# Fitting a minibinder to a DNA repair methyltransferase

The starting design is a 63-residue minibinder with three helices, and it rests mainly on the second. Its target is methylated-DNA--[protein]-cysteine S-methyltransferase from Thauera terpenica.

Target sequence: MSDLDAVIALPFGPLGIRSAGAELSELIFLAPDSTLQEPENDTARAAAVALHAWFDDPAAALALPLRACGTPFQRRVWAAISAIPPGQTRSYGELARQLGSAARAVGQACGANPFPLIVPCHRVTSAQGLGGFAHSSGGWLLEVKRWLLRHEGAT

Starting binder sequence: NEELLEEYMEAFAEAVESGEVKTEDEFDDEFAEIMVEMRMFGLSREQKERFSEFVDEIWEELQ

Co-folded model of the target and the binder:
Amino acid sequence: MSDLDAVIALPFGPLGIRSAGAELSELIFLAPDSTLQEPENDTARAAAVALHAWFDDPAAALALPLRACGTPFQRRVWAAISAIPPGQTRSYGELARQLGSAARAVGQACGANPFPLIVPCHRVTSAQGLGGFAHSSGGWLLEVKRWLLRHEGAT
Amino acid sequence: NEELLEEYMEAFAEAVESGEVKTEDEFDDEFAEIMVEMRMFGLSREQKERFSEFVDEIWEELQ
């Protein structure tokens, strides 16, 4: 929390922004009661502006300078996710078949994504939705995912 | 975040016990969804690895 360069309010809840120089290093969904924090540098401020604009128009491009990271496989998964247009979804199995891999490996790569929203992992869904279904403490995060999909016209 | 990891492990085990998660595809699908949620909550790599090992153990017990 003290290491974040901004905590901004978005319609679904607070989002933490971490930057490294002129690049973003991480985006983090935060609990609804998290304390907001004004951007501490120009990179975080530009990200905040872009994110607010994106939520006004889900078809707007969300292109921000991202710190390079991830294994070659992780990058392949993240690229496949980034190719999913707003308003569409893919299952983990569909991505796995596209990549010549397995849904479990795709899920591990999704779980390593430091840039949710920008790499739109919310557009990857299970057929059953059991993760959010089974957890009371995870309910607000499932609502964030549902909000994002609805905002993009996918549901 | 240790409490949230335990909640995911418990919920996954309950879904398997109830028959909601049964096939290999269902295991993989639910695992993947939870990994994404754990990332969004900011759980550590070690915590996610512990969940992965937990799921593997349950799958092996069913074989």

Along binder helix 2, D28 pairs with target R104, while A32, E33 and V36 gather around target Y92. Farther on, R39 reaches target E26 and F41 lies against target W140. Helix 1 meets the target loop around H135, and helix 3 touches target R104 and G111.

Nothing here is measured: the structures are computed, and the effect of each change is inferred from those predictions. Each design is made from, and compared with, the best so far, called the incumbent. Replacements are always in the binder, as is any residue not marked as the target's.

## Helix 2 and its neighbors

Q: E30 contacts target L130 and G131, A32 rests on target Y92, and R39 forms a salt bridge with target E26. With E30L, A32I and R39N together, is the design predicted to bind more tightly than the incumbent?

A: No, predicted binding is essentially unchanged, and the starting design stays. L30 lies against target L130 and F133, and I32 spreads onto target A103, V106 and G107. N39 gives up the salt bridge but hydrogen-bonds to the backbone of target C110 and N113. New nonpolar contacts may offset lost polar ones, though the three effects cannot be separated.

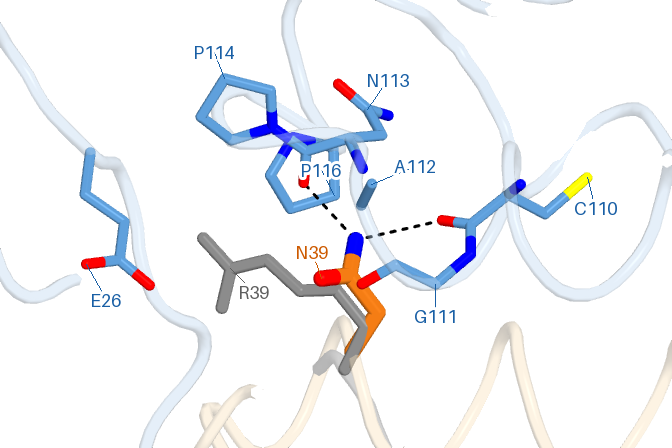
R39N near target E26, C110 and N113, with the old side chain in gray, the new one in orange and target residues in blue. Dashes in these pictures mark polar contacts in a single prediction; the description keeps to bonds found in a majority of the models.

Q: V21, in the loop after helix 1, leans on target L130. Is predicted binding impaired by V21F?

A: No, it is preserved, and the incumbent stands. F21 leans on the same leucine. The larger side chain finds no new partner, which may be why it brings no advantage.

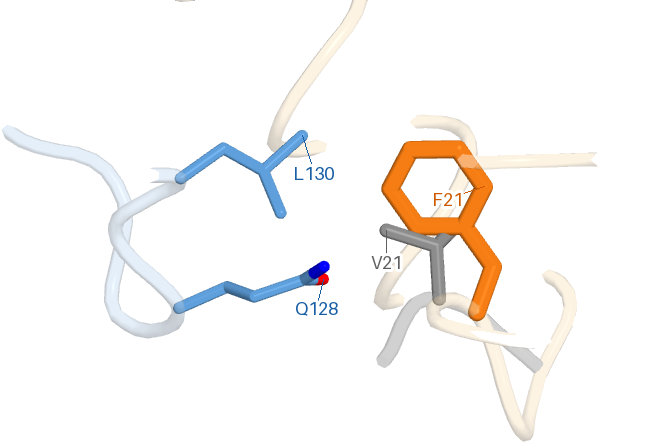
V21F beside target Q128 and L130.

Q: D29 contacts target S126 and the backbone of target A127. E33 hydrogen-bonds to target Y92 and pairs with target K145, and K48 bonds to the backbone of target G111. How would D29F, E33N and K48V change the modelled engagement with the target?

A: They weaken it greatly and are dropped. The design has no reliable placement on the target, so new contacts cannot be read. Altering three polar anchors at once may be too much, but no single one can be blamed.

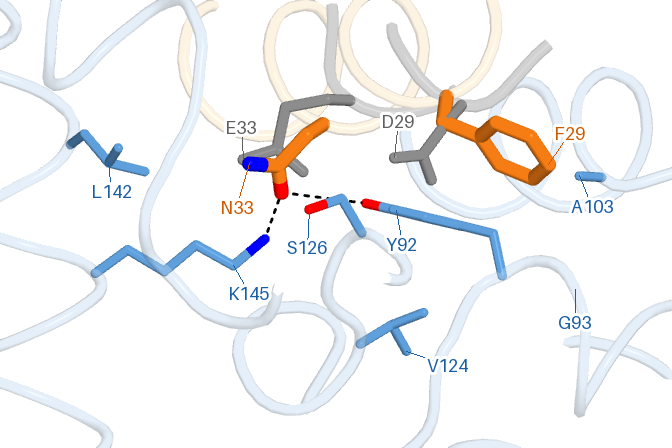
E33N and D29F near target Y92, S126 and K145.

Q: E7, on helix 1, hydrogen-bonds to target S137. Does E7S reduce the predicted affinity?

A: No, predicted affinity seems steady, and the incumbent remains. The shorter S7 only grazes target S137, suggesting that this peripheral hydrogen bond contributes little.

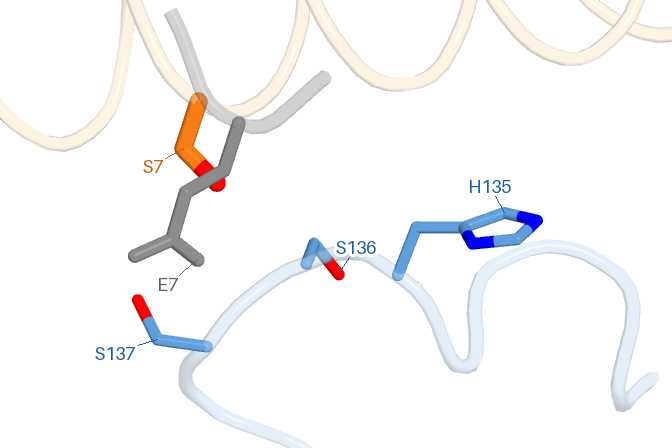
E7S beside target H135, S136 and S137.

## The central face of helix 2

Q: V36 sits against target Y92, C110 and C121. Is the V36I design expected to be worse at binding than the incumbent?

A: No, it is predicted to be far better, and it becomes the incumbent. I36 keeps all three partners and also reaches target L141. The binder shifts, bringing V21 and E30 against target F133 and F31 against target G107. One extra carbon probably fills this largely nonpolar pocket more completely.

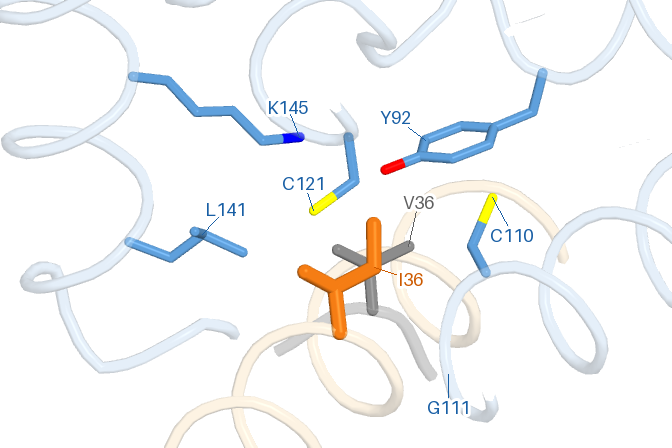
V36I among target Y92, C110, C121 and L141.

Q: Y8 now grazes target S137, A11 rests on target S136, and E33 holds target Y92 and K145. Do Y8F, A11E and E33D together compromise predicted binding?

A: Yes, severely, and they are not kept. F8 has no lasting contact, and E11 only brushes target F133 and H135. D33 keeps the hydrogen bond to target Y92 but loses the salt bridge. The cost could come from helix 1, from the shorter acid, or from both.

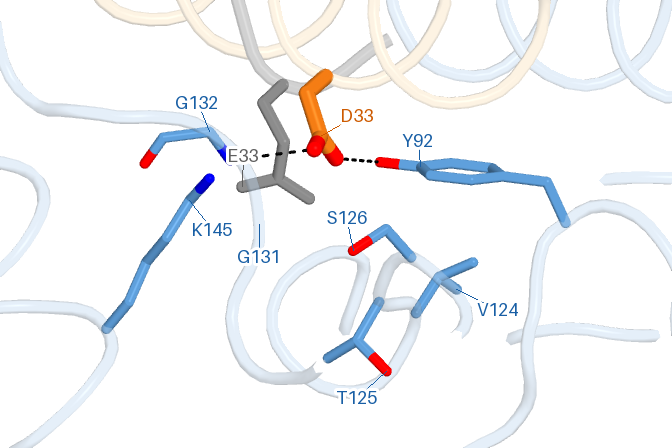
E33D near target Y92, S126 and K145.

Q: D29 lies against target S126 and hydrogen-bonds to the backbone of target A127. With D29F alone, is the design predicted to bind more tightly?

A: No, predicted binding is much weaker, so D29 stays. F29 touches target Y92, T125, S126 and G132, but its ring cannot make the hydrogen bond, and F31 loses target G107. This loop appears to prefer a small polar partner, even though the ring finds more to touch.

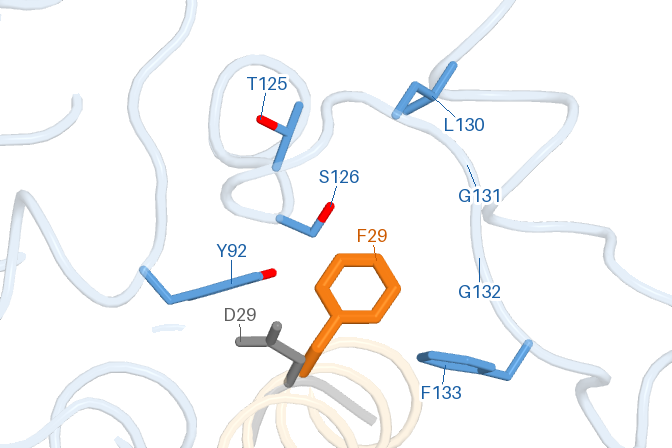
D29F near target Y92, T125, S126 and G132.

Q: E33 hydrogen-bonds to target Y92 and forms a salt bridge with target K145. Is predicted binding impaired by E33V?

A: Yes, badly, and the replacement is discarded. V33 touches target T125 and S126 and makes neither polar interaction. The binder moves, taking I36 away from target Y92 and L141. An acid at position 33 probably helps hold the helix in register over the pocket.

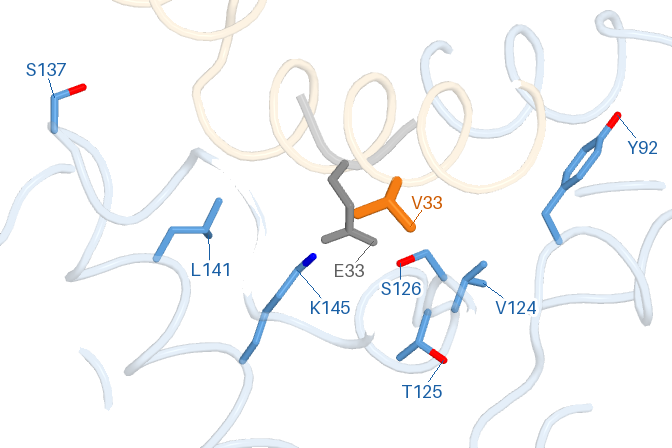
E33V near target Y92, T125, S126 and K145.

Q: A11 touches target S136, E33 holds target Y92 and K145, and F41 lies against target F29 and W140. How would A11E, E33D and F41L change the modelled engagement?

A: They weaken it, and the incumbent holds. E11 gains hydrogen bonds to target H135 and S136, and L41 sits against target W140 and L141. However, D33 lacks the salt bridge and I36 loses target L141. Gains at the rim may not repay losses at the center, although no replacement is isolated.

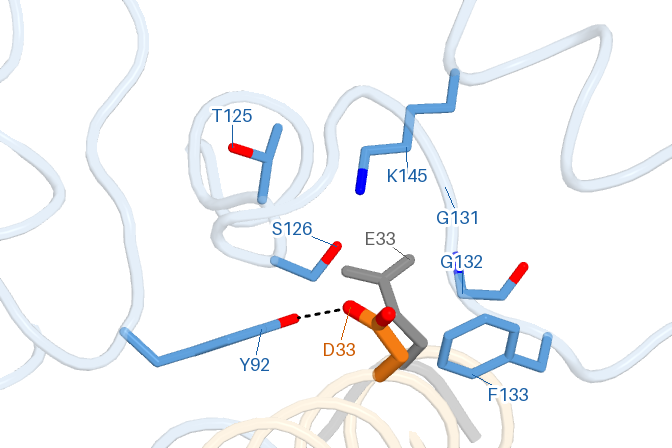
E33D beside target Y92, T125 and K145.

Q: R39 pairs with target E26, runs along target G111 and A112, and hydrogen-bonds to the backbone of target N113 and P114. Does R39L reduce the predicted affinity?

A: Yes, predicted affinity seems to fall, so R39 stays. L39 touches only target N113, and as the binder shifts, M40 loses its backbone hydrogen bond with target F29. Asparagine was tolerated here in combination, so lost charge may not be the whole cause. A bulky nonpolar side chain probably suits this stretch of exposed backbone poorly.

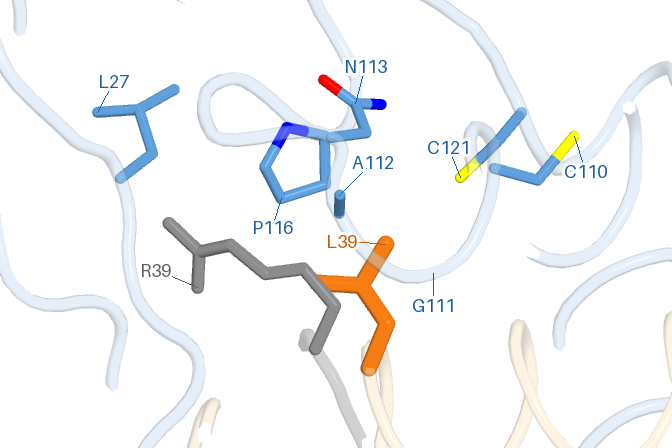
R39L near target G111, A112 and N113.

Q: A32 rests on target Y92. Is the A32V design expected to be worse at binding than the incumbent?

A: Yes, it is predicted to be far worse and is set aside. No dependable binding position emerges. Crowding by the branched side chain is plausible, but isoleucine was tolerated here earlier, alongside two other replacements and with valine at position 36. Any shortage of room may therefore depend on how the I36 design sits.

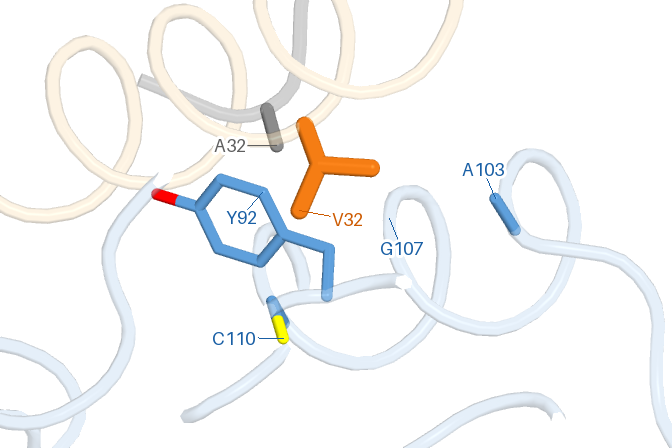
A32V near target Y92, A103, G107 and C110.

## The pocket and the surrounding rim

Q: A11 touches target S136, E30 contacts target F133 and S136, and I36 sits among target Y92, C110, C121 and L141. Do A11E, E30W and I36V compromise predicted binding?

A: Yes, heavily, and none is carried forward. E11 touches target H135, while W30 keeps target F133 but loses the hydrogen bond to target S136. V36 reaches only target Y92 and C110. Undoing the earlier pocket filling is a likely cause, though the other two replacements may contribute.

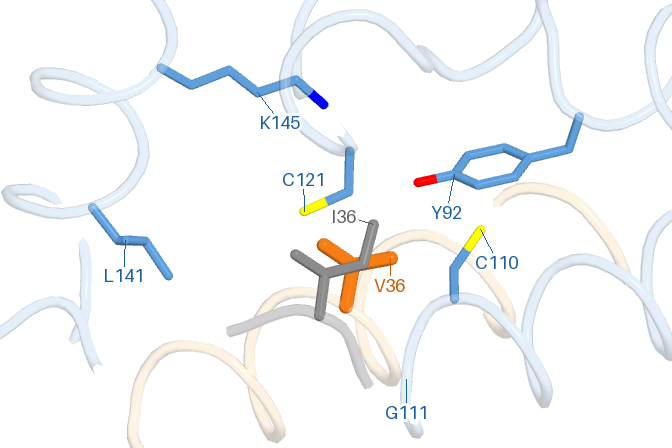
I36V among target Y92, C110, C121 and L141.

Q: V21 now leans on target F133. Is the V21Y design predicted to bind more tightly?

A: No, predicted binding is much weaker, and V21 is retained. Y21 makes no stable contact, and F31 loses target G107. Phenylalanine was harmless here before the binder shifted, so the trouble may be the hydroxyl or the changed surroundings. The contacts do not settle which.

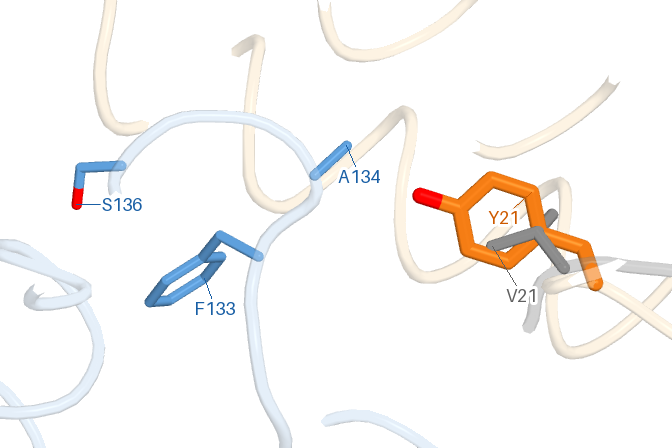
V21Y near target F133, A134 and S136.

Q: S52, on helix 3, hydrogen-bonds to target Q108. Is predicted binding impaired by S52T?

A: No, it is preserved, and the incumbent is unchanged. T52 only skims target Q108 and the other contacts hold, so this hydrogen bond appears dispensable.

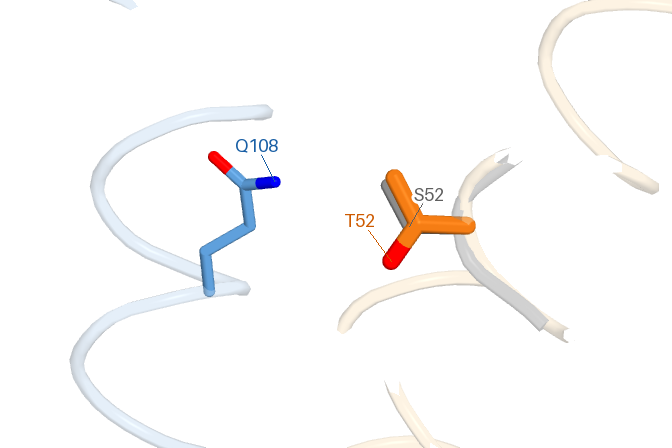
S52T beside target Q108.

## Helix 2 and the turn into helix 3

Q: A32 sets its methyl group against target Y92. How would A32G change the modelled engagement?

A: It strengthens it, and this design becomes the incumbent. The backbones of G32 and E33 now hydrogen-bond to target Y92, and M35 meets target G111. Glycine usually costs a helix some stability, but here removing the methyl seems to let the tyrosine reach the main chain. That fits the poor showing of valine in the I36 setting.

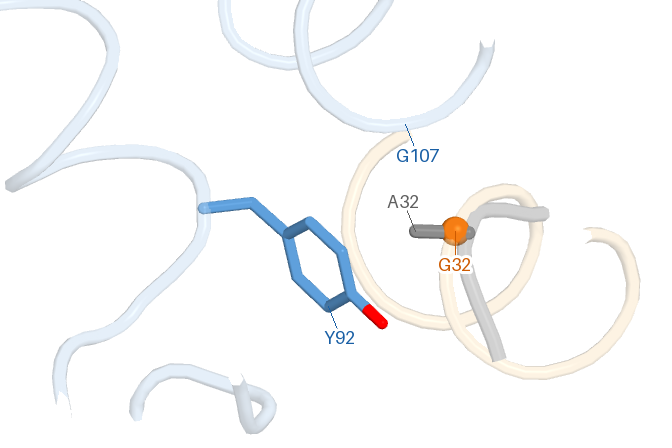
A32G beside target Y92 and G107.

Q: E33 holds target Y92 and K145, R39 pairs with target E26 and bonds to nearby target backbone, and F41 lies against target F29 and W140. Do E33D, R39A and F41L reduce the predicted affinity?

A: No, predicted affinity seems to increase, and all three enter the incumbent. D33 hydrogen-bonds to target Y92 and S126, A39 touches target G111, and L41 meets target W140 and L141. M35 gains target G107, and I36 trades target L141 for target V124. Three smaller side chains may let the helix settle well enough to outweigh two lost salt bridges. E33D and F41L fared worse earlier, with A11E and without G32 or A39, so the credit belongs to this combination in this setting.

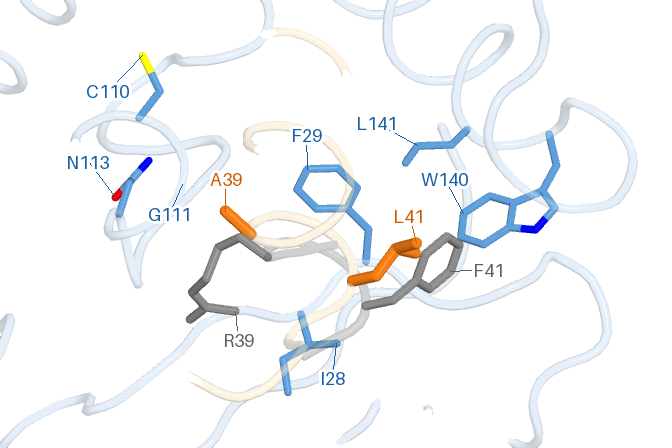
R39A and F41L near target F29, G111, W140 and L141.

Q: Y8 rests on target H135, E20 touches target F133, and G42, just past helix 2, grazes target E26 and I28. Is the design with Y8F, E20M and G42A expected to be worse at binding?

A: Yes, it is predicted to be far worse, and the incumbent stays. F8 and M20 find no steady partners, while A42 brushes target I28 and F29. The binder shifts, and D28 loses its salt bridge with target R104. Lost rim contacts or a stiffer turn at position 42 could be responsible.

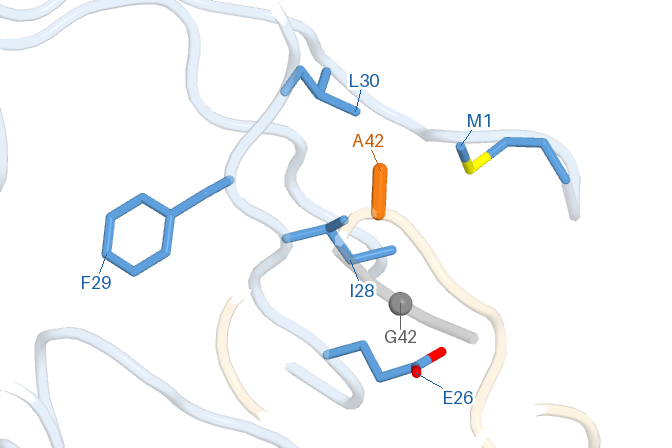
G42A near target E26, I28 and F29.

Q: K48, on helix 3, lies against target G111 and hydrogen-bonds to its backbone. Does K48R compromise predicted binding?

A: No, predicted binding is intact but no better, so K48 remains. R48 keeps the hydrogen bond and also touches target A112. Either long, basic side chain seems able to serve this backbone carbonyl.

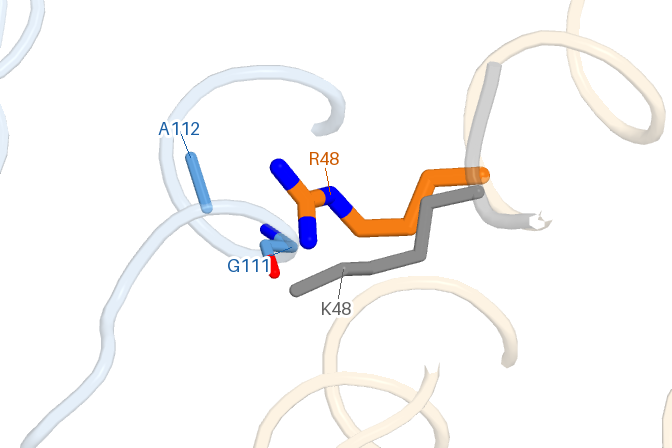
K48R beside target G111 and A112.

## What this target wants

The best design overall carries A32G, E33D, V36I, R39A and F41L. It is predicted to bind far better than the starting design, with a confidently modelled interface.

Final binder sequence: NEELLEEYMEAFAEAVESGEVKTEDEFDDEFGDIMIEMAMLGLSREQKERFSEFVDEIWEELQ

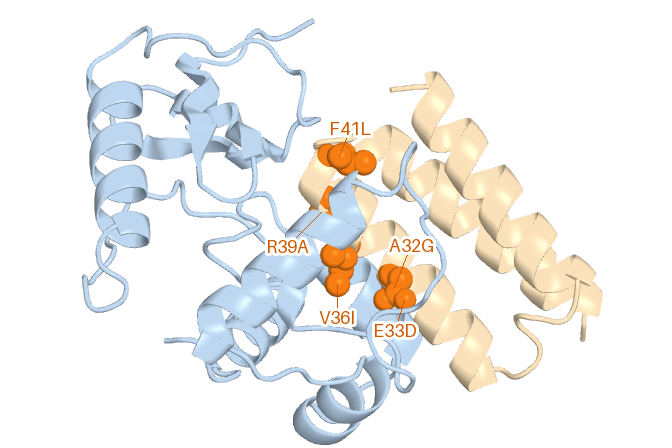
The final complex, with the target in pale blue, the binder in pale orange and the side chains that differ from the start as orange spheres.

The predictions favor a helix fitted closely against target Y92. Position 36 does best with isoleucine, which sits among target Y92, C110, C121 and V124. Beside it, glycine at 32 opens the backbone to that tyrosine. These are the two gains traced to single replacements. Positions 29 and 33 favor acidic side chains that hydrogen-bond to target A127 and Y92, respectively.

Alanine at 39 and leucine at 41 are favored as a set with aspartate at 33. Nonpolar F31 and M35 cover target G107 and Q108, and M40 meets target F29 and L141. D28 and D56 pair with target R104, and E37 with target K145, although none of these last six binder residues was varied. Position 48 accepts lysine or arginine, and the hydrogen bonds from positions 7 and 52 seem optional.

With I36 in place, the predictions disfavor phenylalanine at 29, valine at 32 or 33, leucine at 39 and tyrosine at 21. Y8F and A11E appear only in losing combinations, so they are suspect without being individually at fault. Overall, the predictions favor filling the central pocket, keeping its polar anchors and leaving room for the helix to lie close.